# Mutating a minibinder against a lipocalin-like protein

The target is a lipocalin-like domain-containing protein from Christiangramia.

Target sequence: MKTIKILVLAFVIISTYSCSDDGDSVTLSEEEKMLVSAWKLESFQYTGTTTGNFEGIDLSSSYEGIGQDVDAVLTFKDNRTFNFEGSYDVLLSVTGFDGMLIPVENASSSGDWYIEGGYLYTSDAFGQVDNQMVQNPEDSRMRIQENTENRLVLVIDQESEISENGVDYVVKLSGQYILTK

Starting binder: DDEEELEALERFAKIMKKEFEKFQEELEKANSDNQGSLSISYFSYRISFLILGIAALDRLDRRRRRRR

Backbone model:
């Protein structure tokens, strides 16, 4: 009983001291403060090239995805959370095939965000594997090309090496998102 | 050797058909109600992997036509 009472008291003192010294709110940089808003997604596009090897067989393909009928909002909050909600179509063009339209009608996503070194880092399912340590935050970052009062341009330009399902493959991905508020 | 390559290509195509089915399920969930989630970045990486399956299926079709 006495030991438990001492531990509880120490916990209260530590919590009070931390609140007094550090404050209770998230501290945002000026660049992060400019990001805090609801942003309308105006357009997106991306191109990708994937090369892989499976049991000595080399395979390669390329594609382009262009957003159409985009009606979506990306919101960054001052508590370092974000949410994305809306709909869009993807016009997907794979080399050697007719384009196809893939509708996404009730898209939603949420997670955490921060800005470091001119990059926006977000927590999402991209590049993550269940019950595995995520070691490379670069797999979930976008370069901030523009972040003004009413315009945000985010750029992906990545090369990733992935091993999955007995396939070793390299993805080169380039993309751009244009948003307004 | 040609026969070994064909067999390996067929094994890869089976893997990729399963991955296409998973992706189709993800799309149906995202489109049916607000229960699913699919970020644009996740979508683009899924497509980046899946196009290898398209390439494999196309090569299989070409190899099978040449047998004639």

Every structure here, and the effect of every mutation, is computed rather than measured.

## Tyr45→Leu/Leu52→Phe

Q: What happens when the binder's second helix trades one aromatic residue away and acquires another?

A: The predicted effect is negative, and the starting design remains the incumbent. Tyr45 originally hydrogen-bonds to the target's Gln158 and Ser160, while Leu52 nestles against Thr50, Leu59, Ser60 and Tyr169. The mutant cannot be placed reliably, so its contacts are unknown and either mutation could be responsible.

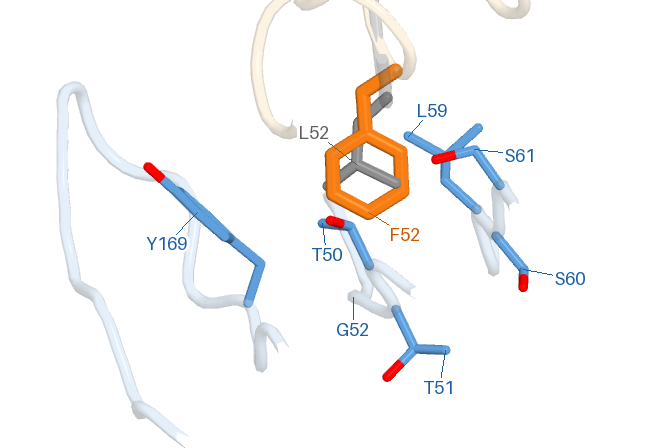
Leu52→Phe near target Thr50, Leu59 and Tyr169, with the old side chain gray, the new one orange and target residues blue. In every panel, a dashed line is a polar contact in that particular model; the text counts only contacts that most of the models share.

## Ile40→Met/Ser44→Gly

Q: How does the second helix take a more flexible side chain together with a glycine?

A: The prediction is essentially unchanged, and the incumbent stays. Met40 meets the same aromatic cluster as isoleucine: target Phe44, Phe84, Tyr88 and Tyr177. Gly44 gives up serine's contact with target Tyr46 and Leu173 but keeps the backbone hydrogen bond to Tyr63, which needs no side chain.

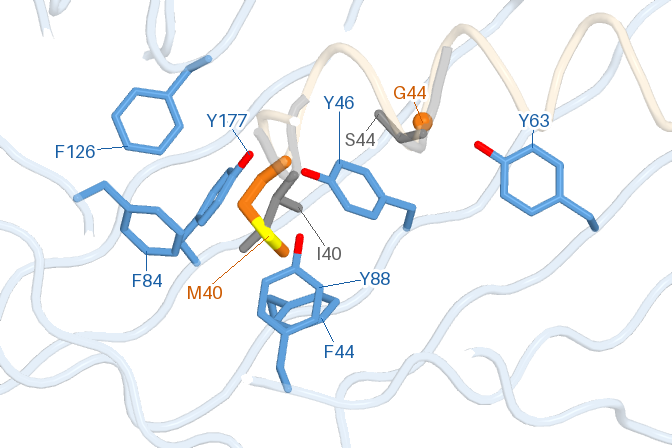
Ile40→Met/Ser44→Gly with target Phe44, Tyr63, Phe84, Tyr88 and Tyr177.

## Phe49→Tyr

Q: What does adding a hydroxyl to this ring in the second helix do?

A: There is no predicted gain or loss, so it is not kept. Tyr49 still lies against target Tyr169, now also touching Glu164 and hydrogen-bonding to Asn165. Among other shifts, binder Tyr45 loses its bonds to Gln158 and Ser160, which may cancel any benefit.

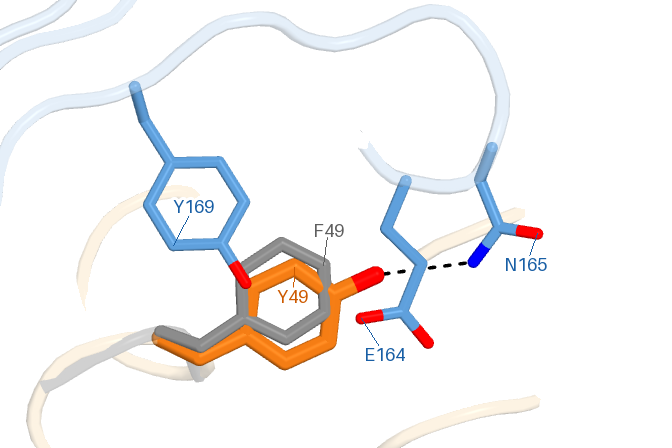
Phe49→Tyr beside target Glu164, Asn165 and Tyr169.

## Ile47→Val

Q: Does shortening Ile47, in the second helix, matter?

A: The predicted effect is neutral, leaving the incumbent in place. Valine reaches target Tyr63 and Leu92 just as isoleucine does, so the extra carbon appears dispensable.

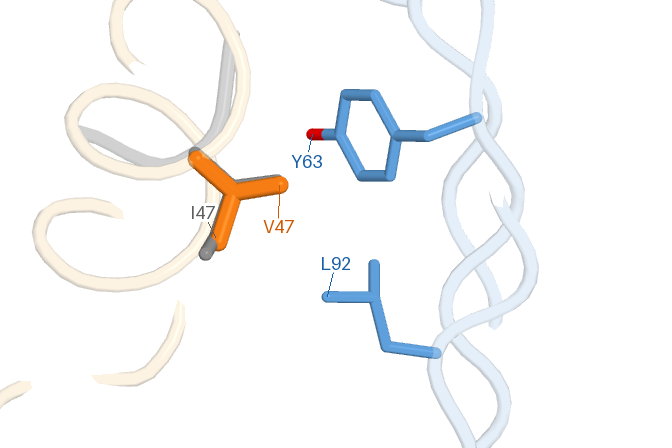
Ile47→Val next to target Tyr63 and Leu92.

## Asp33→Gly

Q: What follows from removing an acidic side chain in the loop between the binder's helices?

A: This mutant is predicted to match the incumbent and is set aside. Both aspartate and glycine only graze target Asn106, so there is probably little to lose.

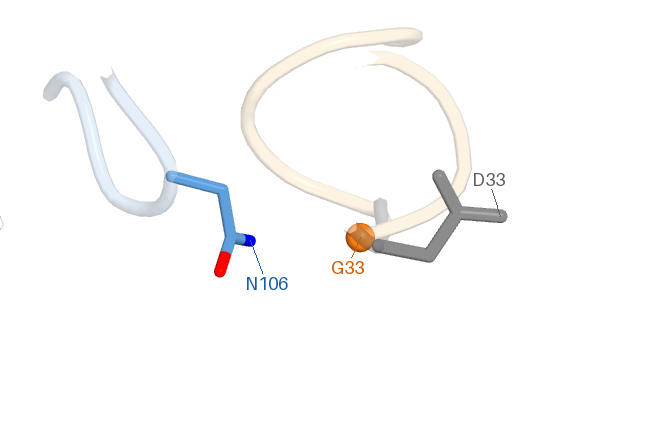
Asp33→Gly near target Asn106.

## Ile51→Val

Q: Does shortening Ile51, in the second helix, matter?

A: It brings a predicted gain, and this mutant becomes the incumbent. Isoleucine presses against target Thr50, Ser61, Ser62 and Tyr63, whereas valine keeps only Ser61 and Tyr63. Binder Tyr45 exchanges its hydrogen bond to Gln158 for one to Glu164, and Ser44 lets go of Tyr63 and Leu173. The smaller side chain may let the helix settle more comfortably against the target's strands.

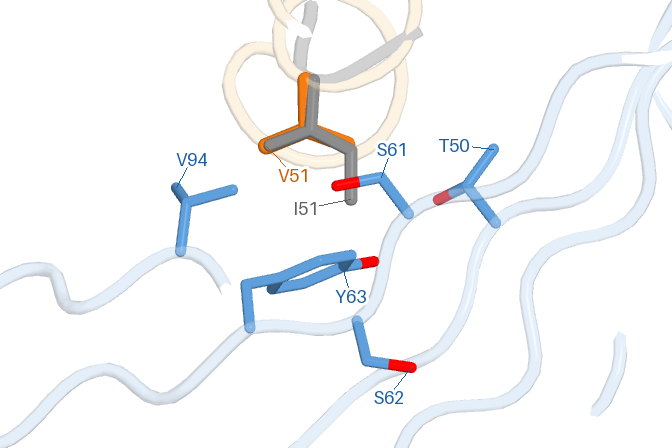
Ile51→Val among target Thr50, Ser61, Ser62, Tyr63 and Val94.

## Phe12→His/Ile40→Leu

Q: How does a mutant fare with a polar ring in the first helix and an isomer swap in the second?

A: The result is a predicted loss, so the Val51 incumbent stands. His12 retains target Phe54 and Leu59 but not Val167, and Leu40 stays in the aromatic cluster but misses Phe84. A new salt bridge from binder Arg46 to target Glu164 does not rescue it. Histidine's polarity or leucine's different branching could suit these hydrophobic sites poorly, but the pair cannot separate them.

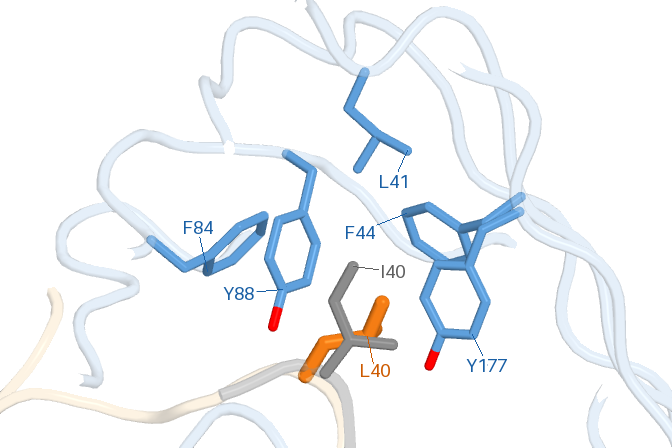
Ile40→Leu with target Phe44, Phe84, Tyr88 and Tyr177.

## Arg59→His

Q: What is the effect of histidine at this position, late in the second helix?

A: It is negative in the prediction, and Arg59 is retained. Arginine hydrogen-bonds to the backbone of target Asp58, while histidine merely brushes target Leu59. Binder Leu52 also slips off Ser60. Histidine is probably too short to make arginine's bond.

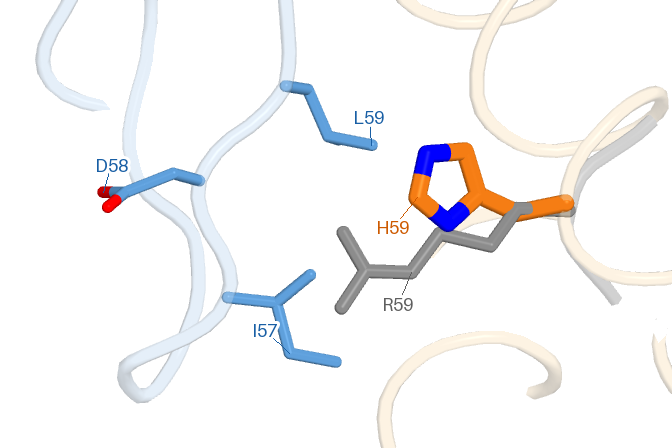
Arg59→His near target Ile57, Asp58 and Leu59.

## Phe12→Leu

Q: What happens when an aliphatic side chain replaces this ring in the first helix?

A: The prediction holds level, and the incumbent keeps Phe12. Leucine touches target Phe54 but no longer Leu59 or Val167, while binder Leu38 gains a backbone hydrogen bond with Ser108. A ring seems optional here, and losing Val167 is unlikely by itself to explain the His12/Leu40 result.

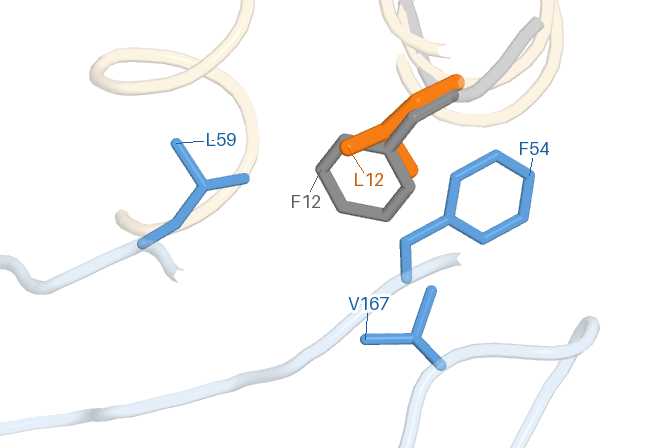
Phe12→Leu beside target Phe54, Leu59 and Val167.

## Leu27→Asn

Q: How does an amide of similar size serve at this position in the first helix?

A: A predicted loss follows, and the mutation is dropped. Leucine rests on target Ile102, but asparagine leaves it and only skims Pro103. Binder Leu38 also loses Val104, and Tyr45 its bond to Glu164. A polar group is likely a poor partner for this hydrophobic stretch of strand.

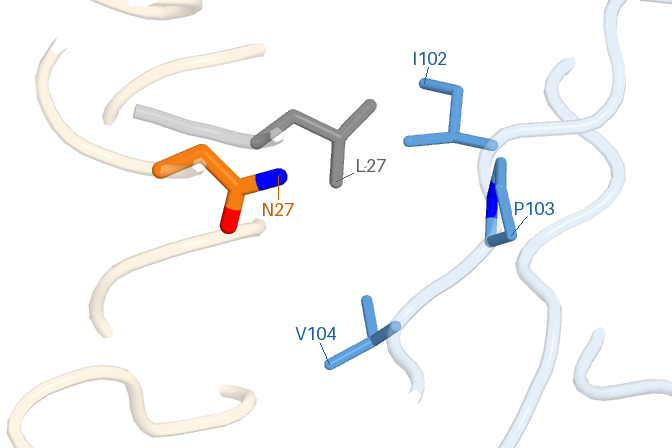
Leu27→Asn near target Ile102, Pro103 and Val104.

## Ser39→Asp/Ser48→Asp

Q: What do aspartates in the binder's loop and second helix do together?

A: They produce a large predicted loss, so both serines stay. Residue 39 shifts from glancing contact with target Tyr88, Ser108 and Ser109 to equally faint contact with Ala125. Asp48 keeps serine's backbone bond to Thr50 and its contact with Val171, even adding a hydrogen bond to Tyr63, while binder Leu38 loses Val104. These contacts hardly explain so large a drop. Burying negative charge against an acidic target may be costly, though neither aspartate is tested alone.

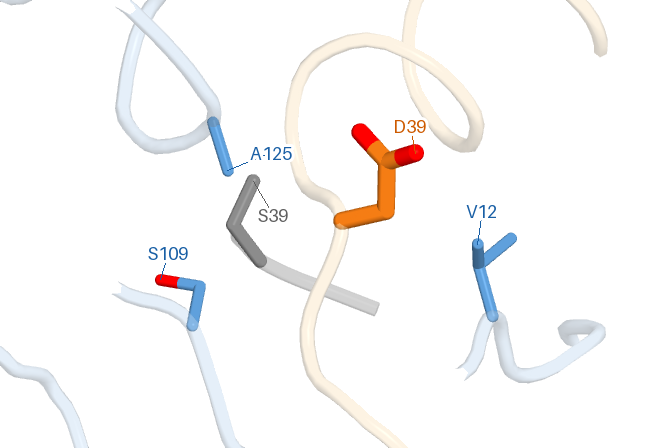
Ser39→Asp with target Val12, Ser109 and Ala125.

## Ser32→Arg

Q: What comes of a positive charge at the end of the first helix?

A: No real change is predicted, and the incumbent carries on. Serine has no lasting target contact, and arginine only just reaches Asn106, apparently finding no acidic partner.

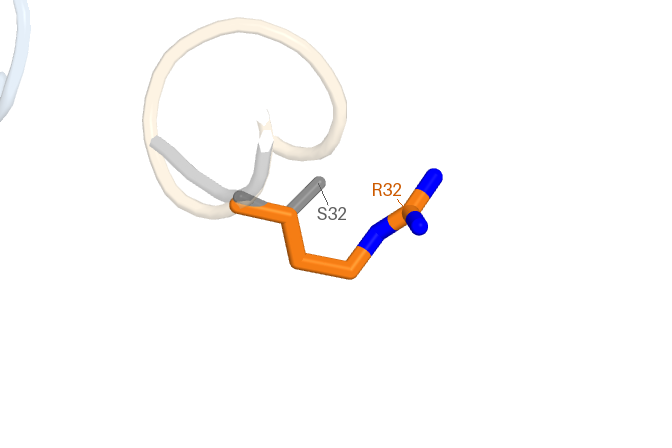
Ser32→Arg, with no target residue close enough to draw.

## Glu19→Arg/Tyr45→Phe

Q: What results from reversing a charge in the first helix and removing a hydroxyl in the second?

A: The predicted effect is negative, and neither mutation is kept. Glu19 sits near the like-charged target Glu164 and hydrogen-bonds to Asn165. Arg19 trades that for a salt bridge with Glu164. Phe45 keeps target Phe126 and exchanges Val129 for Ile162, but cannot make tyrosine's hydrogen bond to Glu164. Both mutants lacking this hydroxyl do worse, suggesting it matters, although each carries a second mutation.

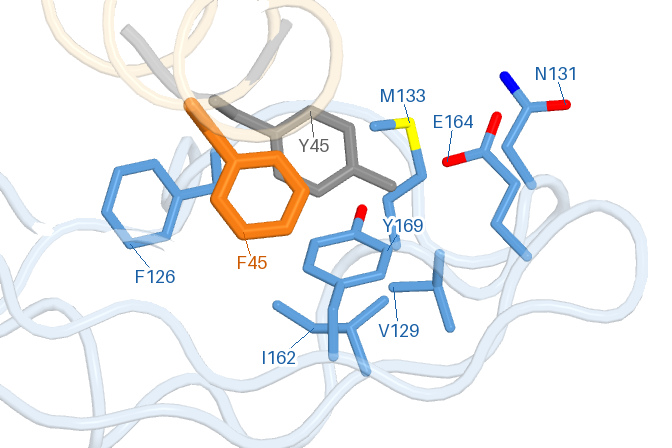
Tyr45→Phe with target Phe126, Val129, Ile162 and Glu164.

## Asn31→His

Q: How does histidine compare with asparagine near the end of the first helix?

A: The two are about even in the prediction, so Asn31 remains. Asparagine hydrogen-bonds to the backbone of target Pro103 and Glu105. Histidine bonds to Glu105 and, through its own backbone, to Asn106. Either polar side chain seems to suit the edge of this target loop.

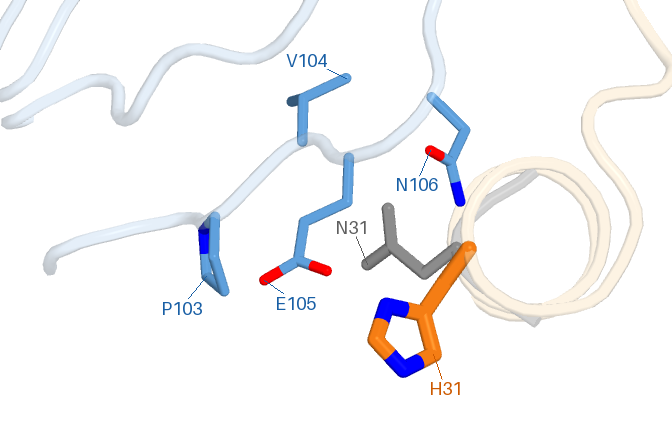
Asn31→His beside target Pro103, Val104, Glu105 and Asn106.

## Leu38→Tyr/Tyr42→Met

Q: What happens when the binder's loop gains an aromatic ring and the second helix loses one?

A: The mutant shows a predicted loss and is discarded. Leu38 leans on target Val104, whereas Tyr38 only grazes Ser108. Tyr42 touches Val129, whereas Met42 finds no stable partner. Binder Leu27 also leaves Ile102. Lost hydrophobic contact is a plausible cause, but it cannot be assigned to either mutation.

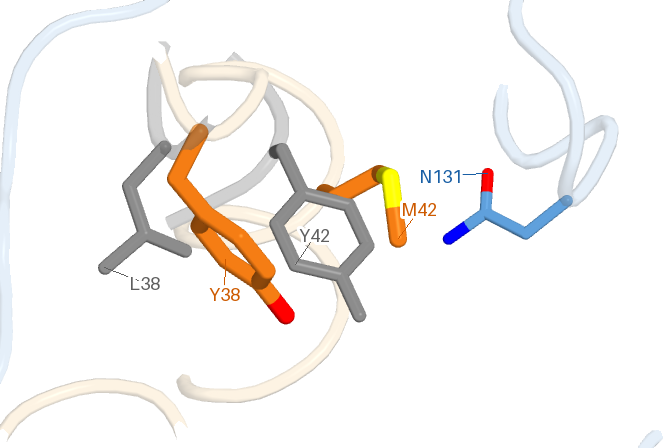
Leu38→Tyr/Tyr42→Met near target Asn131, with the old binder superimposed on the new pose.

## Ser37→Gly/Ala55→Pro

Q: How does the binder fare with glycine in its loop and proline in its second helix?

A: The predicted effect is positive, making this mutant the incumbent. Gly37, like serine, stays peripheral near target Ser108. Ala55 scarcely reaches target Leu59 and Ser60, but Pro55 sits against Phe97. Binder Val51 gains a backbone hydrogen bond to Ser61 and contact with Val94, while Leu52 loses Tyr169 and Ala56 loses Leu59. Proline often bends a helix and can stack on aromatic rings, so it may reseat this segment. Glycine's flexibility could also contribute, since neither is tested alone.

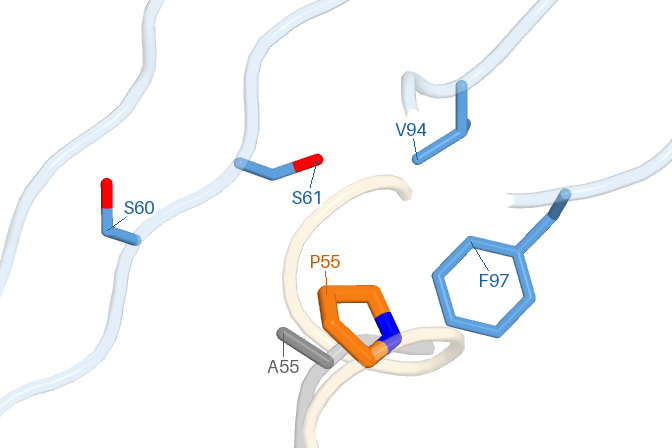
Ala55→Pro with target Ser60, Ser61, Val94 and Phe97.

## The resulting design

The best design overall carries Ser37→Gly/Ile51→Val/Ala55→Pro. It shows a large predicted gain over the start, with a confidently modelled interface.

Final binder: DDEEELEALERFAKIMKKEFEKFQEELEKANSDNQGGLSISYFSYRISFLVLGIPALDRLDRRRRRRR

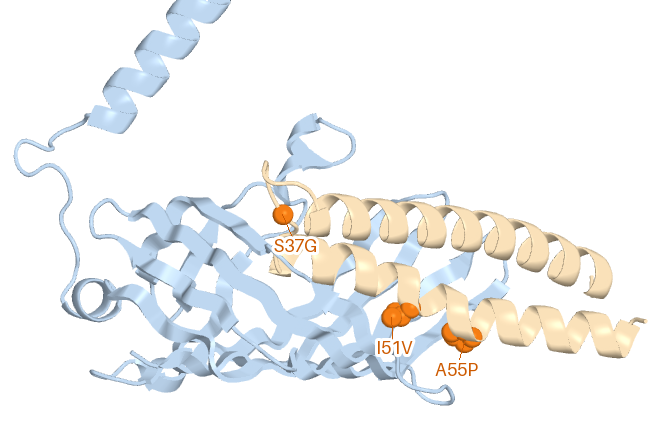
The whole final complex, with the target pale blue, the binder pale orange and the side chains that differ from the start as orange spheres.

## What this target wants

The predictions favor a largely hydrophobic second helix laid against the target's strands. Binder position 40 fills the cluster of Phe84, Tyr88 and Tyr177, with isoleucine or, alongside Gly44, methionine. Phe43 covers Val90, Ile102 and Val104. Isoleucine or valine at 47 meets Leu92, and phenylalanine or tyrosine at 49 meets Tyr169. Valine is preferred to isoleucine at 51, next to Leu52 on target Thr50, Leu59 and Ser60. Pro55 against Phe97 is favored in combination with Gly37.

In the first helix, the predictions support phenylalanine or leucine at 12 against target Phe54, and leucine at 27 against Ile102. The polar contacts worth preserving appear to be Arg59 to the backbone of target Asp58, asparagine or histidine at 31 to Glu105 and, less certainly, Tyr45 to Glu164. Peripheral positions 32 and 33 tolerate the changes tried.

The predictions disfavor asparagine at 27, histidine at 59 and, most strongly, aspartates at 39 and 48 together. They also disfavor Leu45/Phe52, His12/Leu40, Arg19/Phe45 and Tyr38/Met42 as pairs. An added hydrogen bond or salt bridge does not guarantee a predicted gain, and the fit of the whole helix seems to matter more.